# Side-chain edits at the interface of a minibinder and a Roseomonas DUF2384 protein

A lone tryptophan lay among the leucines and charged side chains of a largely helical site on the target, a DUF2384 domain-containing protein from Roseomonas. The binder was a helical miniprotein of 91 residues. Nothing was tested at the bench: all structures and all effects on binding were computed.

Target sequence: MTRAVPDARSLDDLGPLADRLLAELPALFLRQHPTVLIGSLDGGACWRDEGDIDAVEHEGVEYVPAFQLRDGRPHPTIRAVLAAFPPELTAWDRAYWFVSSEPGLGGRRPCEALDDVEALVASARQAGAEIIAKRHQTKRNLDLHAQAGRLNRASLQ

Starting binder sequence: MSEKLKLSEEDKKFAVKALSKIINAVEEGKLRLEIVLLAFLEAVKNALEEKGSELPEEIVEEFKKAVKKGRKATVKVLKKIKKMIEEAPLA

Predicted structure:
């Protein structure tokens, strides 16, 4: 059974489709990737608070993506990888990274390469730095656009 | 220059708006799932076909390869597609 994105039947459907795609990413993730409830893990909240696992929140419920666990306990690579991300990233940002093919990993998904801690740490640092740089560039571009608008009004004087 | 890509101004507006939203999400690292990106492109293709219009097969294949290469390549091709739509002849 597929959980694919709904079809657009006309060009005016694409805008709402894009909005729905972006809004439904958490639900899509939870349908496609195994998780456990954080409360089902003995000591799970402590693991999350200490950085041994990551938990994502959706509609008031905390889920722990299952790839982080070996025999019900945190895989030791998870702590190292989570520490490599800049603190500005959300748990959802990190979860999406873990399940996405990464070019720096030869196309492997990080969640499938937990035995390669050095490659994952390097990849996480690079991905995090790229996201932060893009956020700063977007803010700078918005500021320059606003400044240009004020200069156009001033030139009419 | 696709001879089969012809759109009304209103149709261009819808497509460009959707592409801009996806481009922004990819640039910010929020949207990295290959299957979602490929499904979105397929939806664009289908919607254009419903209007008697068509994306060049070359750009479709370029996008599939770009998604496998990563974020920067994906954004570059999405921007190419957006520009092709913006510059398409009026239907």
């Amino acid at each position: 059974m597929t959980r694919a994105v709904p079809d657009a039947r006309s060009l005016d459907d694409l805008g709402p489709l894009a909005d729905r795609l972006l809004a439904e990413l958490p639900a899509l993730f939870l349908r496609q990737h195994p998780t456990v409830l954080i409360g089902s893990l003995d000591g799970g909240a402590c693991w999350r608070d200490e950085g041994d696992i990551d938990a994502v929140e959706h509609e008031g419920v905390e889920y722990v993506p299952a790839f982080q666990l070996r025999d019900g306990r945190p895989h030791p690579t998870i702590r190292a990888v989570l520490a490599a991300f800049p603190p500005e990233l959300t748990a959802w940002d990190r979860a999406y990274w873990f399940v996405s093919s990464e070019p720096g990993l030869g196309g492997r998904r990080p969640c499938e390469a937990l035995d390669d801690v050095e490659a994952l740490v390097a990849s996480a640092r690079q991905a995090g730095a790229e996201i932060i740089a893009k956020r700063h560039q977007t803010k700078r571009n918005l500021d320059l656009h606003a400044q240009a608008g004020r200069l156009n009004r001033a030139s009419l004087q | 220059m696709s001879e089969k890509l012809k759109l009304s101004e209103e149709d261009k507006k819808f497509a460009v708006k959707a592409l801009s939203k996806i481009i922004n999400a990819v640039e910010e690292g929020k949207l990295r799932l290959e299957i979602v990106l490929l499904a979105f492109l397929e939806a664009v293709k289908n919607a254009l076909e419903e209007k008697g219009s068509e994306l060049p097969e070359e750009i479709v294949e370029e996008f599939k390869k770009a998604v496998k290469k990563g974020r920067k390549a994906t954004v570059k091709v999405l921007k190419k597609i957006k520009k092709m739509i913006e510059e398409a002849p009026l239907a």

Each mutant was built from, and compared with, the best design at that point, called the template.

## A15F and N46M

A15F with N46M was a probable severe impairment of binding, and the template stood. Binder A15, in helix 1, had only grazed target L11 and L14, while N46, in helix 2, had grazed target A8. The mutant could not be placed reliably on the target. A larger side chain may have crowded the interface, but neither edit was tested alone.

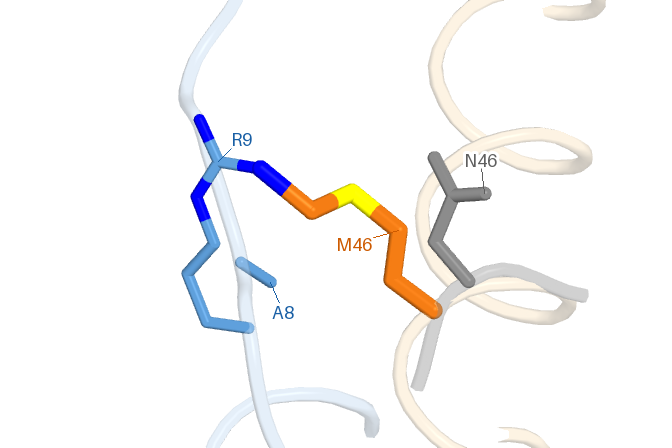
N46M beside target A8 and R9, with the old side chain gray, the new one orange and target residues blue, as in every close-up. These views use one predicted model apiece and draw its polar contacts as dashes; a bond that most other predictions lack is treated as absent in the text.

## D11Y, R32H, F40L and G70W

Introduced together, D11Y, R32H, F40L and G70W compromised the predicted affinity and were dropped. Binder Y11 in helix 1 and L40 in helix 2 kept their predecessors' contacts with target L11 and L21, respectively. In the loops, H32 added hydrogen bonds to an existing contact with target S100, and W70 reached target E102 and P103, where glycine had held nothing. Binder K21 stopped packing against target D19, but new polar contacts appeared elsewhere, so the contacts did not explain the decline.

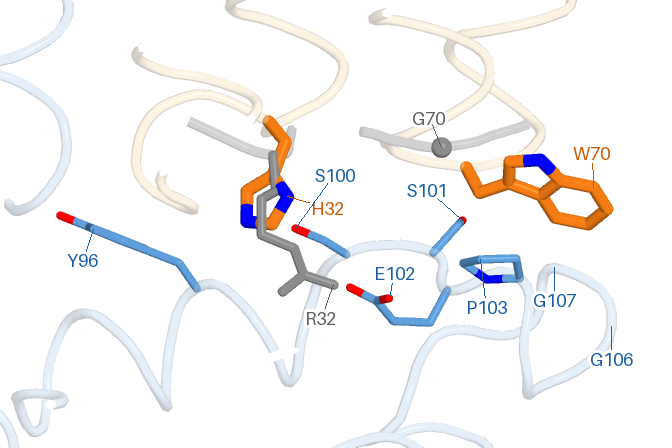
R32H and G70W with target Y96, S100, S101, E102 and P103.

## F14Y

F14Y pushed predicted binding upward, and this mutant became the template. In binder helix 1, tyrosine lay against target L11 and D12 just as phenylalanine had. A ring with a polar tip plausibly suited this border between a leucine and an aspartate, although no new hydrogen bond was seen.

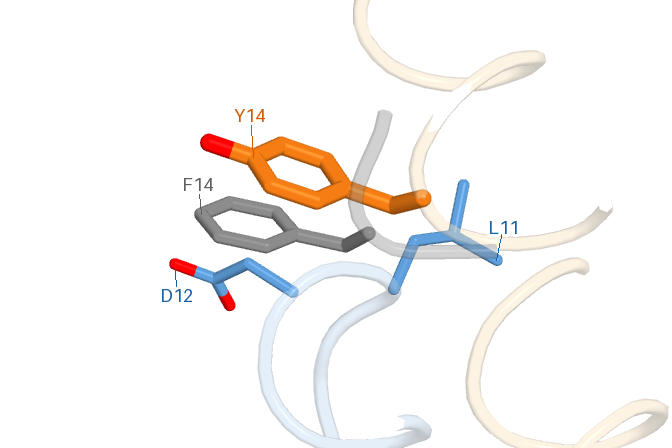
F14Y with target L11 and D12.

## E28K, L31N, F40H and K72R

Compared with the template, the binder carrying E28K, L31N, F40H and K72R showed a large loss of predicted affinity and was discarded. Binder E28, in helix 1, had hydrogen-bonded to target R135 and T138, and K72, in helix 4, had paired with target E130. Loop residue L31 had covered target L22 and L25, and F40 had covered target L21. No dependable complex emerged. Positive charge near target R135 or polar groups against the leucines could have been responsible.

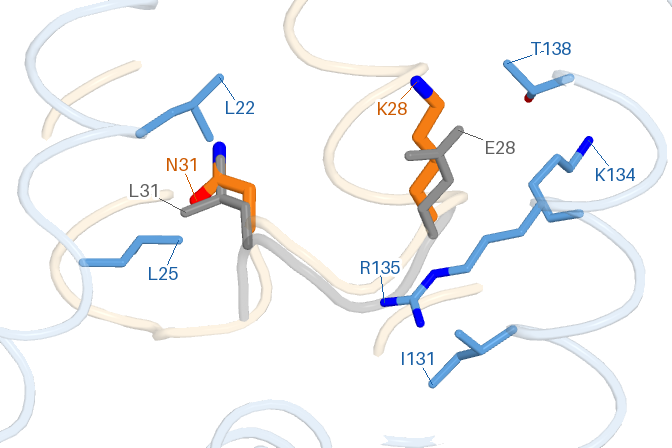
E28K and L31N with target L22, L25, K134, R135 and T138.

## A25I

For A25I, binding was expected to be on par with that of the template, which was retained. Both side chains, in binder helix 1, met target L22. Contacts were lost between binder L33 and target L28 and between binder A47 and target L14, perhaps offsetting any benefit from the added hydrophobic bulk.

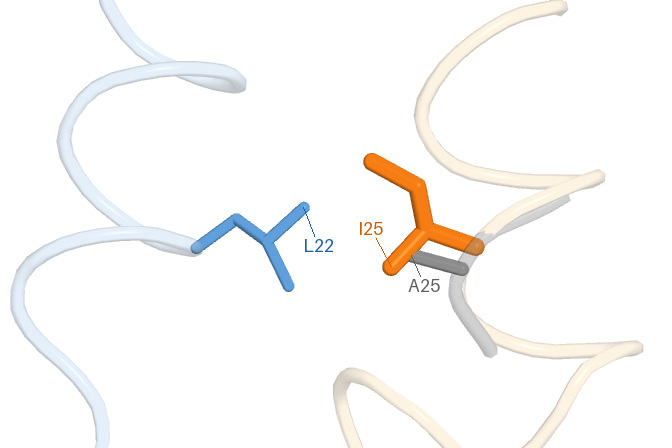
A25I with target L22.

## K30R

There was reason to expect that K30R made binding stronger, and it was carried forward. The lysine, in the binder loop after helix 1, had pressed against the like-charged target R135. Arginine stayed nearby but no longer packed against it. Binder L33 gained contact with target Y96, and binder E34 gained a hydrogen bond to target S101, suggesting a better-seated loop.

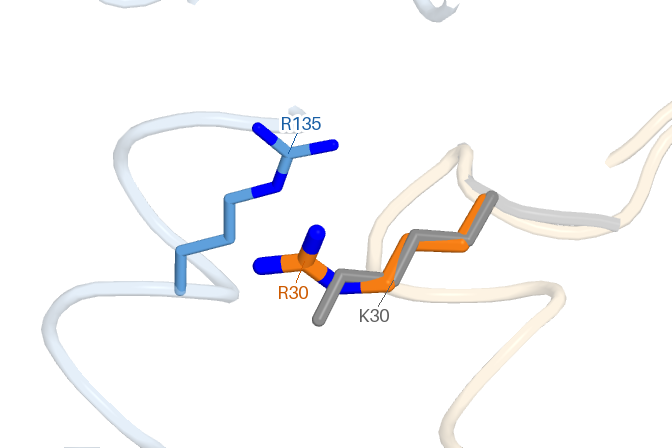
K30R with target R135.

## E28W

E28W was a probable impairment of binding and was not kept. Tryptophan preserved the binder's backbone hydrogen bond to target R135 and its packing against R135 and T138, but lost the hydrogen bond to T138. Binder L33 also left target L25, and binder K79 came near the like-charged target K134. The bulky ring may have shifted the binder unfavorably.

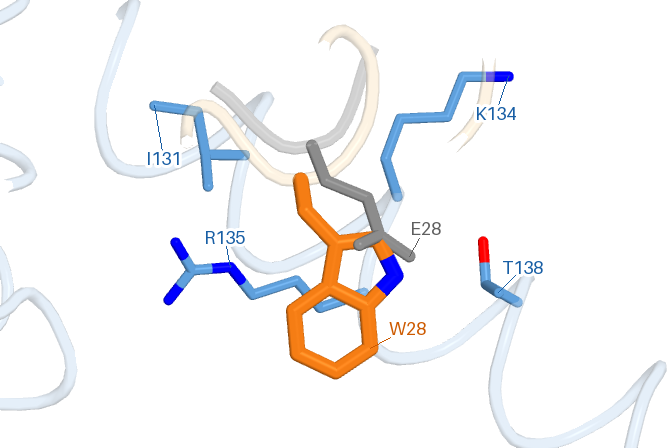
E28W with target I131, K134, R135 and T138.

## L33M and E34T

L33M and E34T together gave a poorer computed affinity, leaving the template in place. In the binder loop, methionine kept target L28 and F29 and reached target Q32, but gave up target L25 and Y96. In helix 2, threonine lost the glutamate's salt bridge to target R109 and hydrogen bond to target S101, presumably being too short and uncharged. Binder R32 also lost its backbone bond to target S100. The cost could not be divided between the edits.

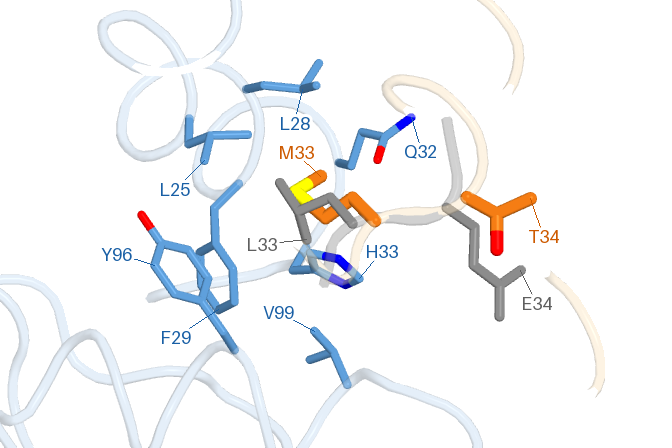
L33M and E34T with target L25, L28, F29, Q32 and Y96.

## L48E

L48E drove predicted binding sharply downward and was rejected. The leucine, in binder helix 2, had rested against target L11, and without it no credible binding arrangement was found. Burying a carboxylate against a leucine costs hydration and offers no compensating partner, the likely reason for this result.

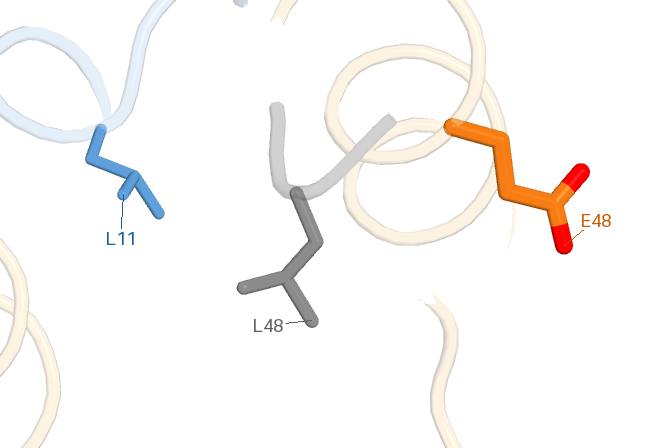
L48E, laid onto the earlier design's pose, with target L11.

## K72Q

Relative to the template, which was kept, the K72Q binder showed essentially no change in predicted affinity. In helix 4, the salt bridge to target E130 became a hydrogen bond. Positive charge appeared unnecessary here, perhaps because water weakens ion pairs at a protein's surface.

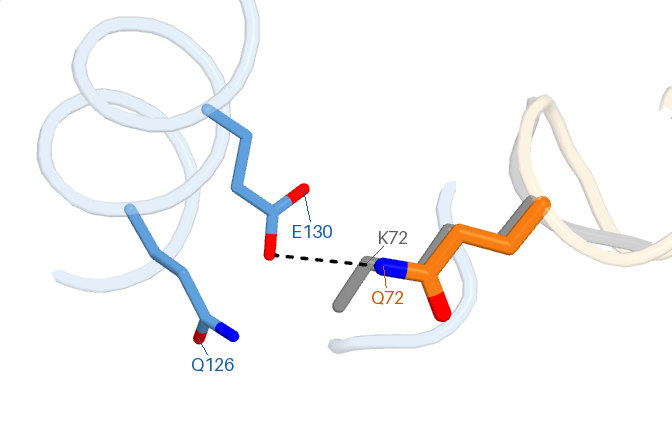
K72Q with target Q126 and E130.

## A47L

The A47L mutant was expected to bind more weakly than the template and was set aside. Alanine in binder helix 2 had nestled against target S10, L11 and L14. Leucine kept these contacts and added target R9, while binder K51 reached target L11. The extra contacts did not help, possibly because the space suited only a small side chain.

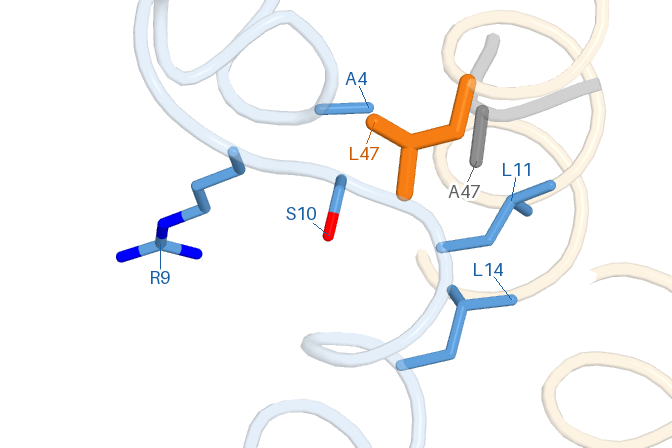
A47L with target R9, S10, L11 and L14.

## R32Q and A43G

The prediction was that R32Q with A43G made binding stronger, and both entered the template. In the binder loop, glutamine kept the packing and backbone bond to target S100 but gave up target Y96 and W97 and a salt bridge to target E102. In helix 2, glycine, like alanine, only brushed target A8, L14 and L17. Binder A39, F40 and E50 gained contacts with target L21, A18 and R9, respectively, although binder K21 left A18. Helix 2 may have settled closer, but neither edit could be credited alone.

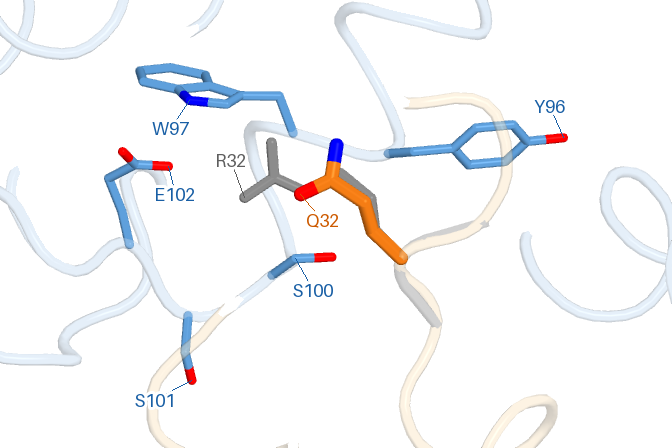
R32Q with target Y96, W97, S100, S101 and E102.

## S20N

S20N was probably neutral for binding and was not adopted. Neither serine nor asparagine at this position in binder helix 1 made lasting contact with the target, so the polar exchange had little to act on.

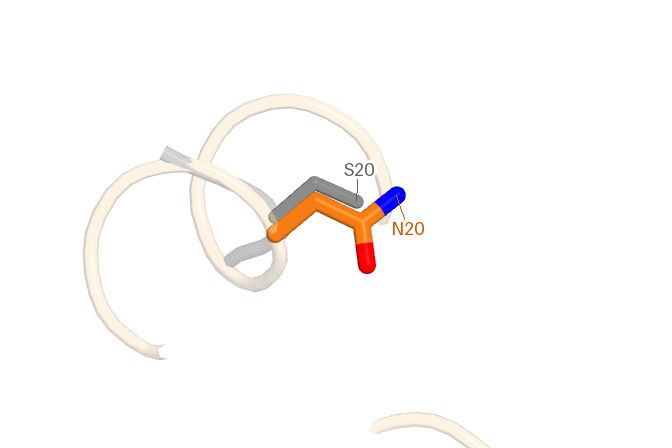
S20N, with no target residue close enough to be drawn.

## L31G, A39S, E50A and V75A

Introduced into the binder, L31G, A39S, E50A and V75A improved the modelled affinity, and all were carried forward. Glycine in the loop lost target L25 and only skimmed target L22. In helix 2, S39 and A50 maintained the contacts with target L21 and R9, respectively, while position 75, in helix 4, remained without a steady partner. Binder I22 gained target L22, and binder K21 gained packing against target A18 and D19, whereas binder L33 and V36 lost target F29 and L25. Trimming the side chains may have let helix 1 sit closer, though no edit was isolated.

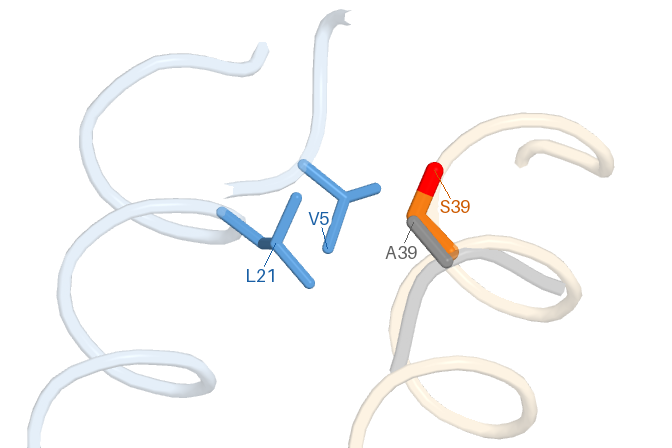
A39S with target V5 and L21.

## D11N

D11N left predicted binding about where it was, and the template was unchanged. Aspartate and asparagine in binder helix 1 both touched target L11. Their shapes are similar, and the charge apparently contributed little beside a leucine.

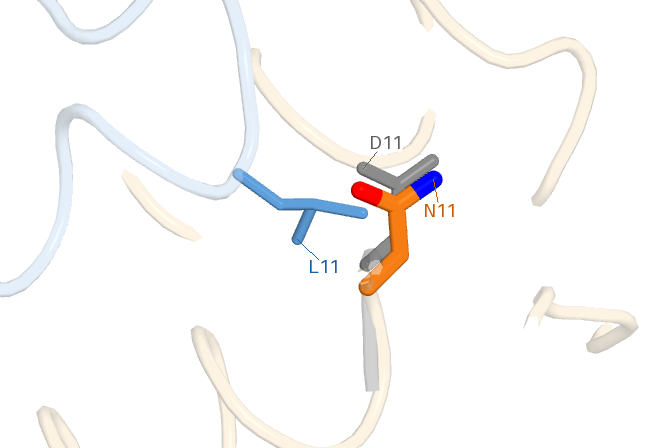
D11N with target L11.

## E28A

Against the template, the E28A binder showed no appreciable change in computed affinity and was not taken up. Alanine lost the packing against target K134 and R135 and the hydrogen bond to target T138, keeping only the backbone bond to R135. The glutamate side chain thus seemed dispensable, which suggested that E28W had suffered from bulk more than from the missing T138 bond.

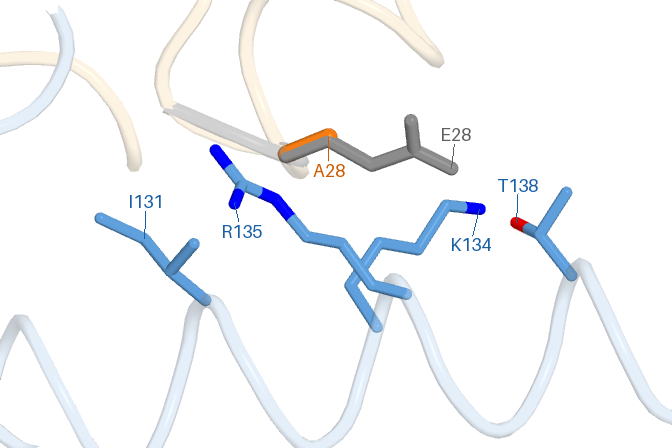
E28A with target K134, R135 and T138.

## E34P, S39P, N46Q and A47L

With E34P, S39P, N46Q and A47L, binding was expected to be far weaker, and the template stood. All lay in binder helix 2, where E34 had paired with target R109, S39 had met target L21, N46 had grazed target A8, and A47 had fitted against target S10, L11 and L14. The mutant had no trustworthy placement. Proline lacks the amide hydrogen that helices use and may have distorted this one, particularly at position 39. A47L had also been unfavorable alone.

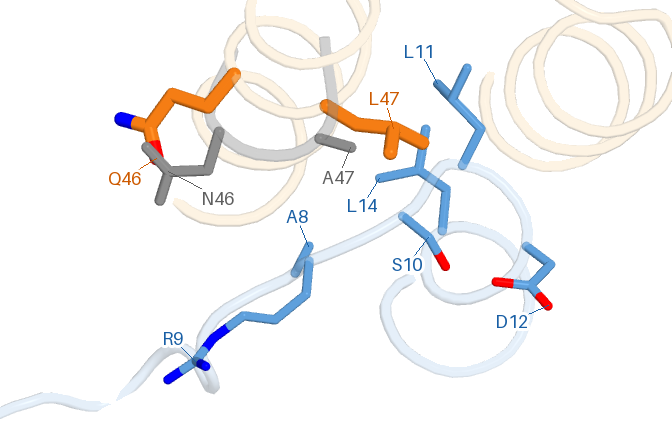
A47L and N46Q, laid onto the earlier design's pose, with target A8, R9, S10, L11 and L14.

## K72A

K72A was predicted to make binding neither stronger nor weaker, and lysine was retained. Alanine lost the packing against target P103 and the salt bridge to target E130. Binder R71 lost target E102 and A127, while binder L33 and V36 regained target F29 and L25. Together with K72Q, this suggested that the lysine's contacts were expendable.

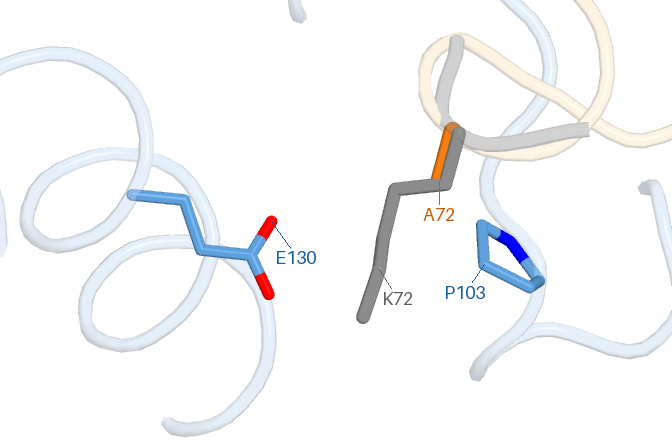
K72A with target P103 and E130.

## The resulting design and what the target favored

The best design carried F14Y, K30R, L31G, R32Q, A39S, A43G, E50A and V75A. It was predicted to bind far better than the starting binder, and its interface was modelled with confidence.

Final binder sequence: MSEKLKLSEEDKKYAVKALSKIINAVEEGRGQLEIVLLSFLEGVKNALEAKGSELPEEIVEEFKKAVKKGRKATAKVLKKIKKMIEEAPLA

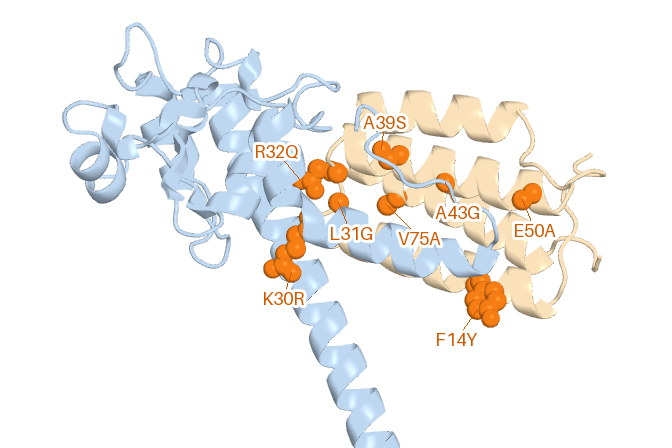
The final complex, with the target pale blue, the binder pale orange and the side chains that differ from the start as orange spheres.

The predictions favored a close hydrophobic fit along target L11, L14, A18, L21, L22 and L25, supplied largely by binder Y14, A18, I22, A25, L33, F40, V44, A47 and L48. The clearest preferences were for a nonpolar side chain at binder position 48, a small one at 47 and tyrosine over phenylalanine at 14. Small residues at binder positions 31, 39, 43 and 50, and glutamine at 32, were favored only as parts of combined edits.

Around this core, the predictions preferred arginine to lysine at binder position 30, which in the final complex paired with target D93. They supported keeping binder L33, against target L25 and Y96, together with E34, opposite target R109. Binder E27 and R71 formed further salt bridges, to target K134 and to target E102 and E130, but were never varied. The charges at binder positions 11, 28 and 72 appeared optional. The changes to avoid were a carboxylate at 48, bulk at 28 or 47 and, less certainly, proline in helix 2.